Q: What surface of the target does this minibinder cover?

A: The target is a ribonuclease P protein component from Acidobacteriota. The binder covers a patch where a helix meets a sheet, with exposed hydrophobic side chains bordered by arginines and lysines. All structures and binding outcomes here are computational predictions, not measurements.

Q: The target sequence is: MRHTLRPHERVRRRPEFLQAYEQGRKHHARFMTMFARECSLPAARLGVSATRKFGPAVVRNRAKRRARELFRHHKPMPGVDLVIIPRRGFDTVAFQELVTDFLSALRRLRVRVVANEGMAT

The starting binder is: NNLSEEEQHDLVTKSAFKVAREFMAAGTEDPNELVKIIRKHLSKIQDKVSEDFIEEFYQILAFLFNELYPGIDIEEVFDAVEQ

Predicted complex (target, then binder):
């Protein structure tokens, strides 16, 4: 069953949300800004924020797709909420450069990644 | 600019969170009040940071307000701020 907060429940939780991210870990990387906060859920979650100032809809949708691909391939350990704010170049740079930037940001934020069989450790 | 990149990042991040705190404290969901609050904070930072960090300021606001106030069309608020 999907967990959905009603509007008035969001109002009550607004101070907690804001405090969690304001006091949380942040990193300004080459192609993205990343926020991370701990959560109690048994999963890692990804949010992506791309406004019209980043580009037209096709550019924003490409950025969101690339962010989700990073997250799928290099999944953070459960118990973290991660937010990616794409910067200039996020939508166009070679994917391997985004991978390098993403993993470096995760290390800076002390966000652990699920170990994959066959990875060079 | 007189600020390092790290200082500019910190300034726009803190400013975005201050906008959210001030709007929450105002006890309203009126987008016109949000426009006023954003303009105030933008005027304080605009001459201190490069355009890339102004873009980051807006992107952080969008992240926060889409979660905190999904009934507000944040892109229309941004349009109004710049008019």
């Amino acid at each position: 069953m999907r967990h959905t907060l009603r509007p008035h429940e969001r109002v009550r939780r607004r101070p907690e949300f804001l405090q969690a991210y304001e006091q949380g870990r942040k990193h300004h990387a080459r192609f993205m800004t990343m926020f991370a906060r701990e959560c109690s859920l048994p999963a890692a979650r990804l949010g992506v924020s791309a406004t019209r100032k980043f580009g037209p809809a096709v550019v924003r949708n490409r950025a969101k797709r690339r962010a989700r691909e990073l997250f799928r391939h290099h999944k953070p350990m459960p118990g973290v909420d991660l937010v990616i704010i794409p910067r200039r170049g996020f939508d166009t740079v070679a994917f391997q450069e985004l991978v390098t930037d993403f993993l470096s940001a995760l290390r800076r934020l002390r966000v652990r990644v699920v170990a994959n069989e066959g990875m060079a450790t | 600019n007189n600020l390092s990149e790290e200082e500019q990042h910190d300034l726009v991040t803190k400013s975005a969170f201050k906008v959210a705190r001030e709007f929450m404290a105002a006890g309203t969901e009126d987008p016109n009040e949000l426009v006023k609050i954003i303009r105030k904070h933008l005027s304080k930072i605009q001459d201190k940071v490069s355009e890339d960090f102004i873009e980051e300021f807006y992107q952080i606001l969008a992240f926060l307000f889409n979660e905190l106030y999904p009934g507000i069309d944040i892109e229309e608020v941004f349009d109004a701020v710049e008019q």

Each step is compared with the reference, the best design so far. What does Phe78Ala do in the binder's fourth helix?

A: Phe78 only grazes the target's Thr51. The variant ranks about level and is not kept. Ala78 has no steady target contact, so the ring seems to contribute little here.

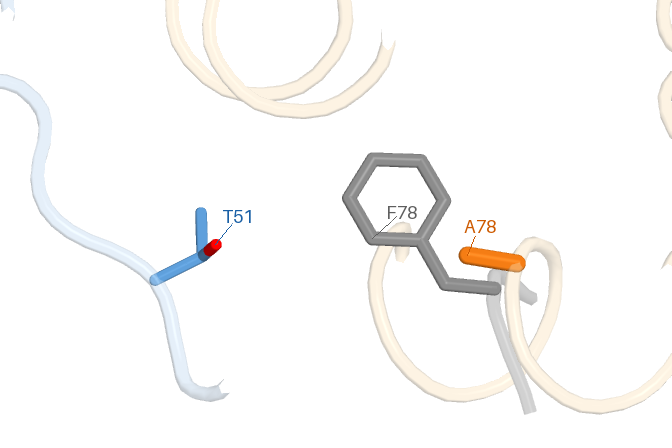
Phe78Ala near the target's Thr51, with the old side chain gray, the new one orange and target residues blue. Each close-up shows one of several predicted models, with close polar atoms joined by dashes; only those that persist from model to model count as bonds in the text.

Q: And Glu76Ala, in the same helix?

A: Glu76 just brushes the target's Arg52. No gain or loss is predicted, and the reference stands. Alanine brushes Arg52 too, suggesting that this charge was doing little.

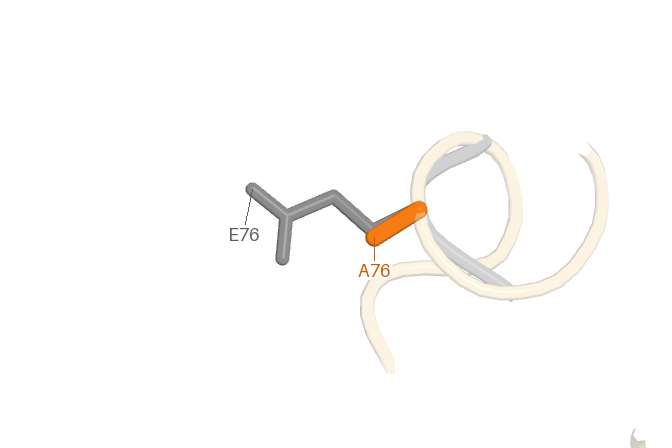
Glu76Ala, with no target residue near enough to draw.

Q: What about Glu55Ile+Glu75Asp?

A: Glu55, in the third helix, has no steady partner. Glu75 lies against the target's Thr51 and Arg52, with hydrogen bonds and a salt bridge to the arginine. The pair brings a predicted gain and becomes the reference. Ile55 rests on the target's Lys53 and Phe54, while Asp75 stays against Arg52 without the salt bridge. New hydrophobic contact plausibly helps, though neither substitution is tested alone.

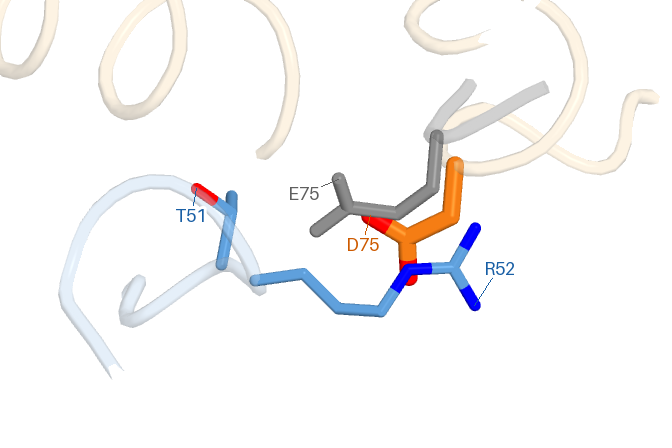
Glu75Asp beside the target's Thr51 and Arg52.

Q: How does Ile55Ser+Asp75His compare?

A: Ile55 covers the target's Lys53 and Phe54, and Asp75 leans on Arg52. This variant ranks worse and is dropped. Serine hardly reaches either partner, and histidine keeps only a main-chain hydrogen bond to Arg52. Lost packing at either position could be responsible.

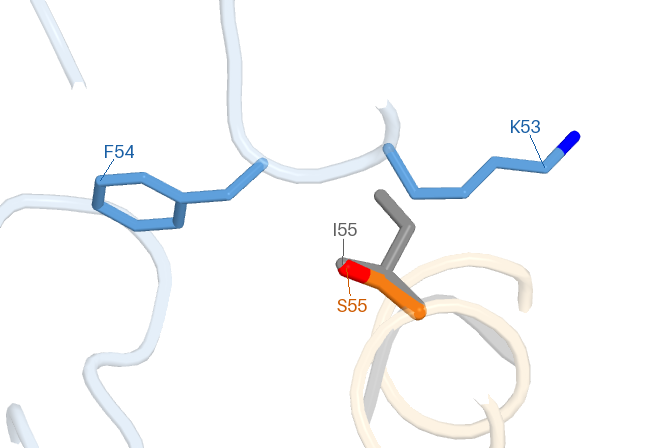
Ile55Ser with the target's Lys53 and Phe54.

Q: What happens with Asp52Glu?

A: The binder's Asp52 forms a salt bridge with the target's Arg88. The substitution is computed to be neutral and is not adopted. Glutamate pairs with Arg87 instead, apparently an even trade.

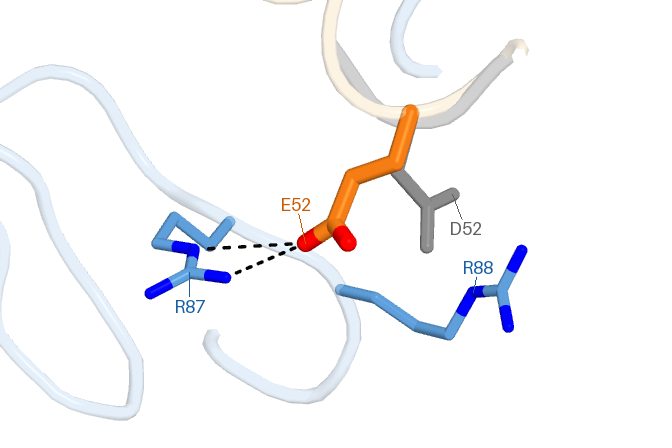
Asp52Glu near the target's Arg87 and Arg88.

Q: And Glu29Asp, in a binder loop?

A: Glu29 pairs with the target's Arg14. The ranking hardly moves, so glutamate stays. The shorter aspartate loses that salt bridge, which suggests it is worth little, as is common for exposed ion pairs.

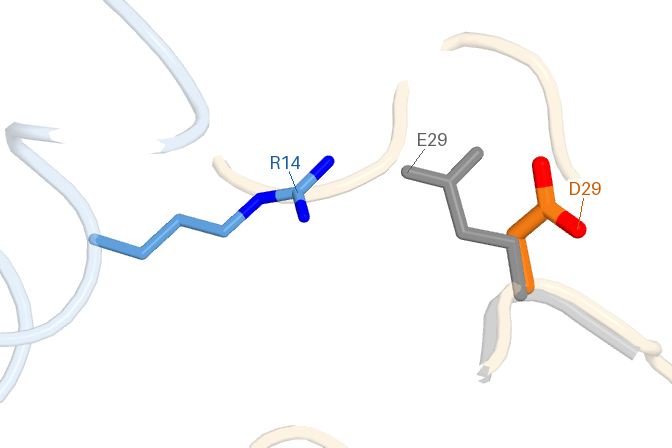
Glu29Asp near the target's Arg14.

Q: What does Gln59Phe do in the third helix?

A: Gln59 sits among the target's Thr51, Phe54 and Ile85, hydrogen bonding to the backbones of Thr51 and Pro86, while its own main chain bonds to Ser49. The predicted loss is large, and the variant is discarded. Phenylalanine keeps the packing and the Ser49 bond, but its ring cannot replace the amide's hydrogen bonds. It probably leaves target backbone groups covered without partners.

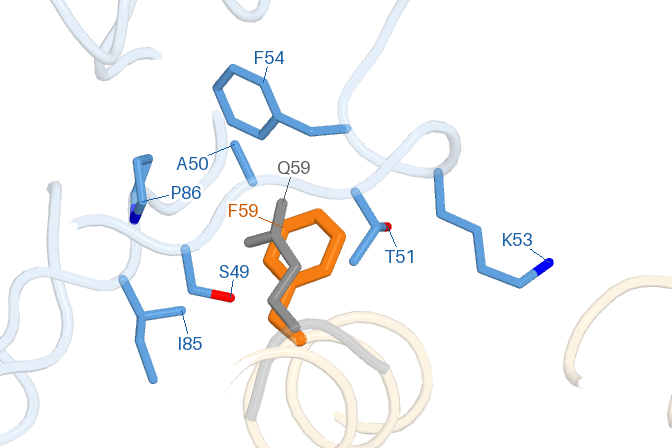
Gln59Phe among the target's Ser49, Thr51, Phe54, Ile85 and Pro86.

Q: What about Phe17Tyr, in the binder's first helix?

A: This ring nestles against the target's Leu18, Tyr21, Glu22 and Phe35. Tyrosine is predicted to destabilize the complex, so phenylalanine remains. Contact with Phe35 disappears, and the binder's Ile60 comes away from the target's Ile85. The added hydroxyl may fit poorly in this largely nonpolar spot.

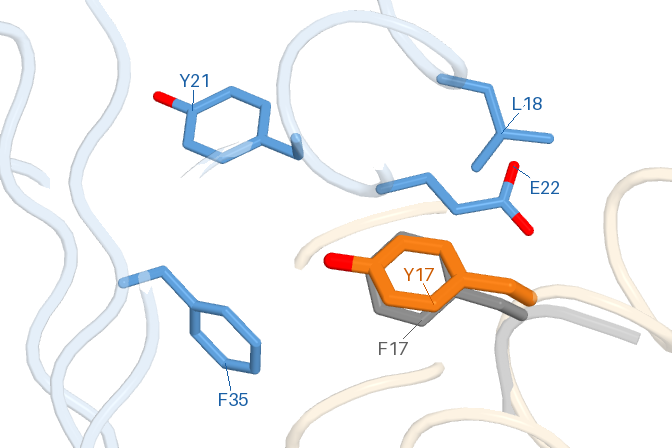
Phe17Tyr against the target's Leu18, Tyr21, Glu22 and Phe35.

Q: How does Tyr69His+Asp75Glu fare?

A: Tyr69 lies on the target's Arg14, and Asp75 on Arg52. The pair ranks alongside the reference without replacing it. His69 adds a hydrogen bond to Arg14, and Glu75 recovers its salt bridge, to no net effect. This hints that either acid serves at 75 and that Ile55 drove the earlier gain, although His69 clouds the comparison.

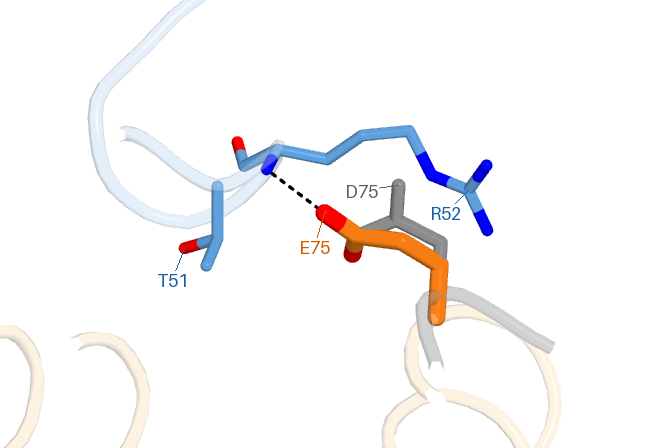
Asp75Glu beside the target's Thr51 and Arg52.

Q: And Glu56Asp+Glu67Asp?

A: Glu56 hydrogen bonds to the target's Thr33, and Glu67 touches the target's Phe17. Predicted binding is essentially unchanged, and neither is kept. Asp56 swaps Thr33 for a salt bridge with Arg87, perhaps a fair exchange, while Asp67 still reaches Phe17.

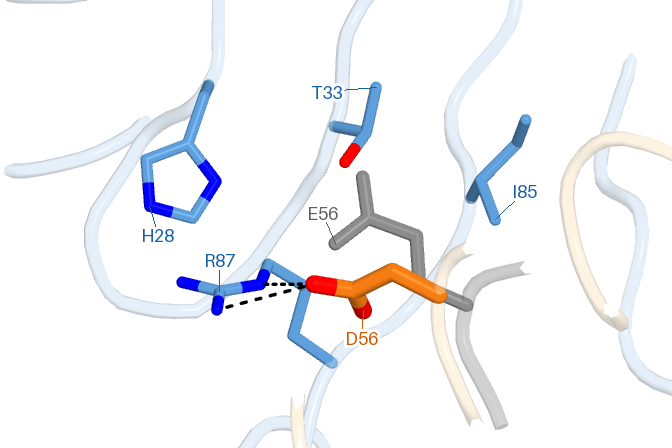
Glu56Asp near the target's His28, Thr33, Ile85 and Arg87.

Q: What does Phe53Tyr change?

A: The binder's Phe53 has only glancing contact with the target's Arg87. The variant ranks neither better nor worse, and the reference holds. Tyrosine hydrogen bonds to the target's His28 and Arg87, but those bonds may merely replace ones to water.

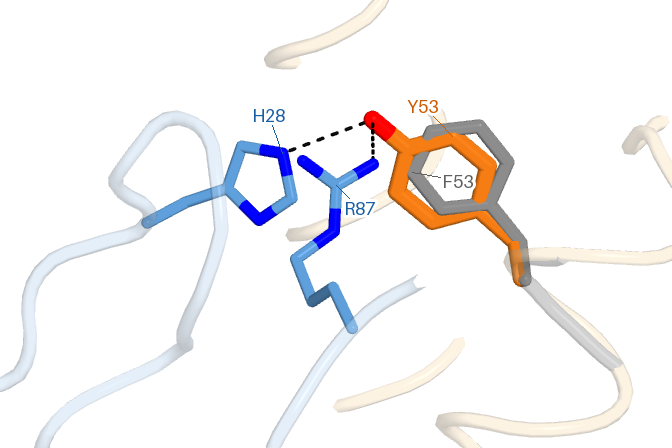
Phe53Tyr with the target's His28 and Arg87.

Q: What comes of Ile55Thr+Phe63Thr?

A: Ile55 rests on the target's Lys53 and Phe54. Phe63 fits against the target's Phe17, Tyr21 and Val83, with a main-chain bond to Ser49. The pair is computed to be strongly unfavorable and is rejected. Thr55 loses Phe54, and Thr63 loses both aromatic partners, though it still touches Val83 and bonds to Ser49. Both shrink the hydrophobic contact, the likely cause, but their shares cannot be separated.

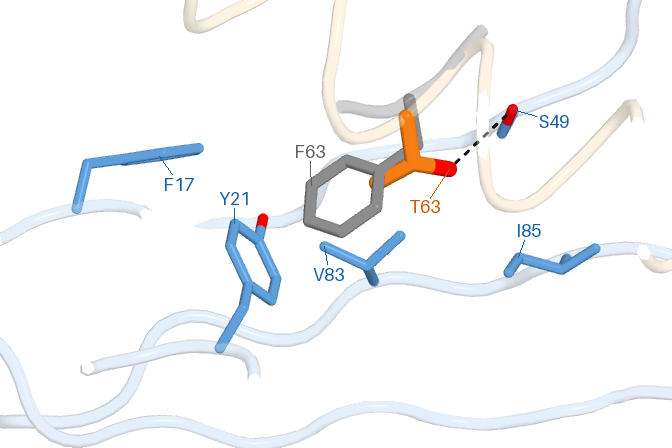
Phe63Thr among the target's Phe17, Tyr21, Ser49, Val83 and Ile85.

Q: How about Asp10Ala+Ala62Tyr?

A: The binder's Asp10 skims the target's His28, and Ala62 skims Ser49 and Thr51. The prediction is about even, so neither is carried forward. Ala10 has no steady partner, while Tyr62 spreads over Ser49, Ala50 and Thr51. That may be offset elsewhere, since Phe63 loses its bond to Ser49 and Ile55 slips off Lys53.

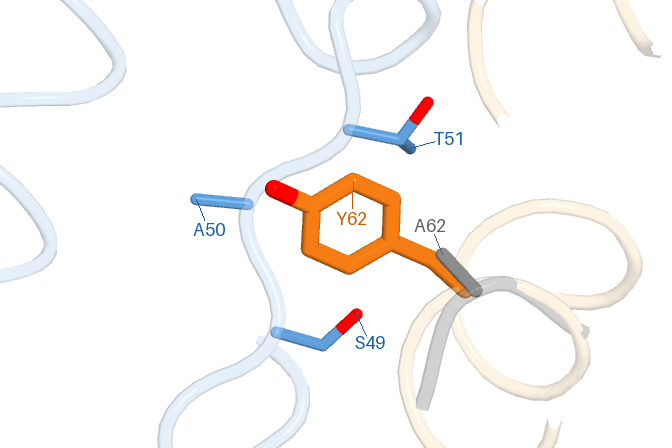
Ala62Tyr over the target's Ser49, Ala50 and Thr51.

Q: What does Gln59His do?

A: Gln59, as before, bonds to the backbones of the target's Thr51 and Pro86. Histidine gives a predicted loss and is not kept. It hydrogen bonds to Thr51 and packs on Phe54 and Ile85, but misses Pro86. Phenylalanine lost both backbone bonds and fared very poorly, so glutamine's ability to bridge the two sites seems to matter.

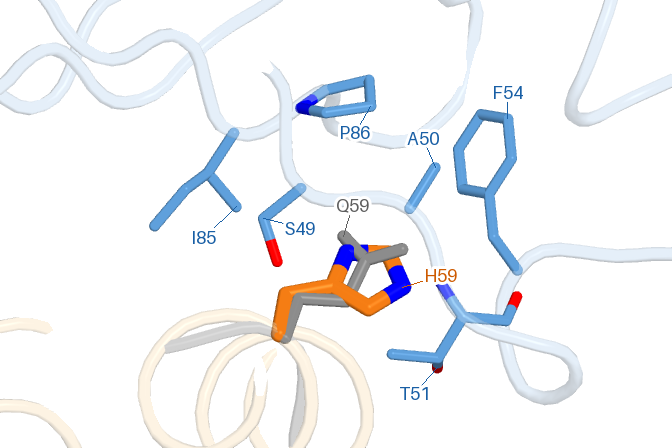
Gln59His among the target's Ser49, Thr51, Phe54, Ile85 and Pro86.

Q: And Phe78Ala, now alongside Ile55 and Asp75?

A: Phe78 still only grazes the target's Thr51. This time the substitution is predicted to stabilize the complex, and it joins the reference. Ala78 scarcely touches Lys53, but Gln59 adds contact with the target's Ser49 and Ala50, and Phe63 with Phe35. Removing the ring may let the third helix settle closer. However, Phe63 also reached Phe35 in the earlier, neutral step, so the contacts don't fully explain the difference.

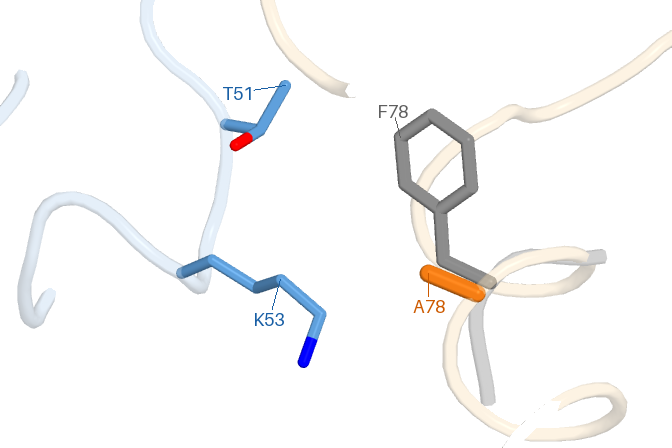
Phe78Ala near the target's Thr51 and Lys53.

Q: What about Glu56Asp+Asp75Tyr?

A: Glu56 bonds to the target's Thr33. In this reference, Asp75 lies against Thr51 and Arg52 and bonds to the arginine's backbone. The variant ranks far worse and is set aside. Asp56 again pairs with the target's Arg87, which loses its contacts with the binder's Glu5 and His9. Tyr75 keeps the packing but loses the hydrogen bond and the negative charge. Since Asp56 was tolerated in another pair, tyrosine is the likelier cause, though it is not isolated.

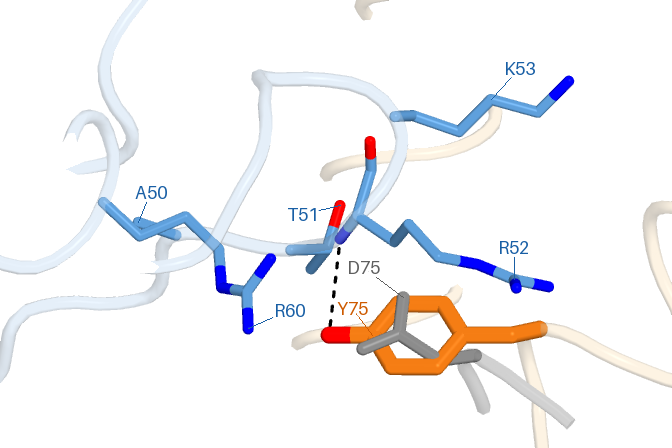
Asp75Tyr near the target's Ala50, Thr51, Arg52, Lys53 and Arg60.

Q: Which design is best overall?

A: The one carrying Glu55Ile+Glu75Asp+Phe78Ala, which ranks far better than the start and has a confidently predicted interface.

Its sequence is: NNLSEEEQHDLVTKSAFKVAREFMAAGTEDPNELVKIIRKHLSKIQDKVSEDFIIEFYQILAFLFNELYPGIDIDEVADAVEQ

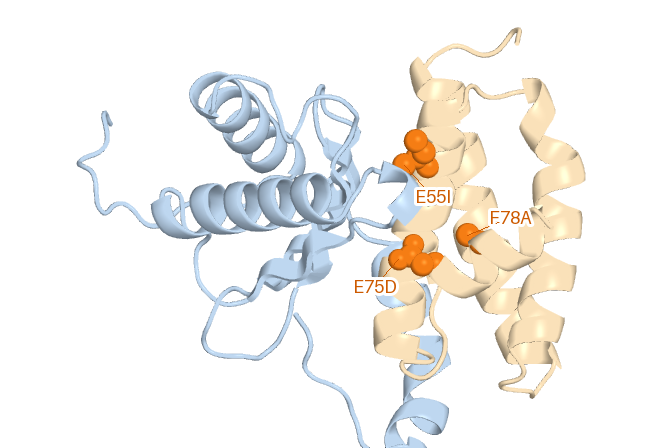
The final complex, with the target pale blue, the binder pale orange and the side chains that differ from the start as orange spheres.

Q: So what does this target want from a binder?

A: The predictions favor a hydrophobic center with a well-placed polar anchor. The binder's Phe17 and Phe63 cover the patch formed by the target's Phe17, Leu18, Tyr21, Phe35 and Val83. Gln59 supplies an amide that reaches the backbones of the target's Thr51 and Pro86. The best design also has isoleucine at 55 against the target's Lys53 and Phe54, an acid at 75 beside Arg52, and, in that setting, a small residue at 78.

The predictions disfavor phenylalanine or histidine at binder position 59 and tyrosine at 17. Small polar residues at 55 or 63 and rings at 75 also look risky, though that evidence comes from paired substitutions. Acids suit the target's basic rim, but adding or rearranging salt bridges and hydrogen bonds there generally makes little predicted difference.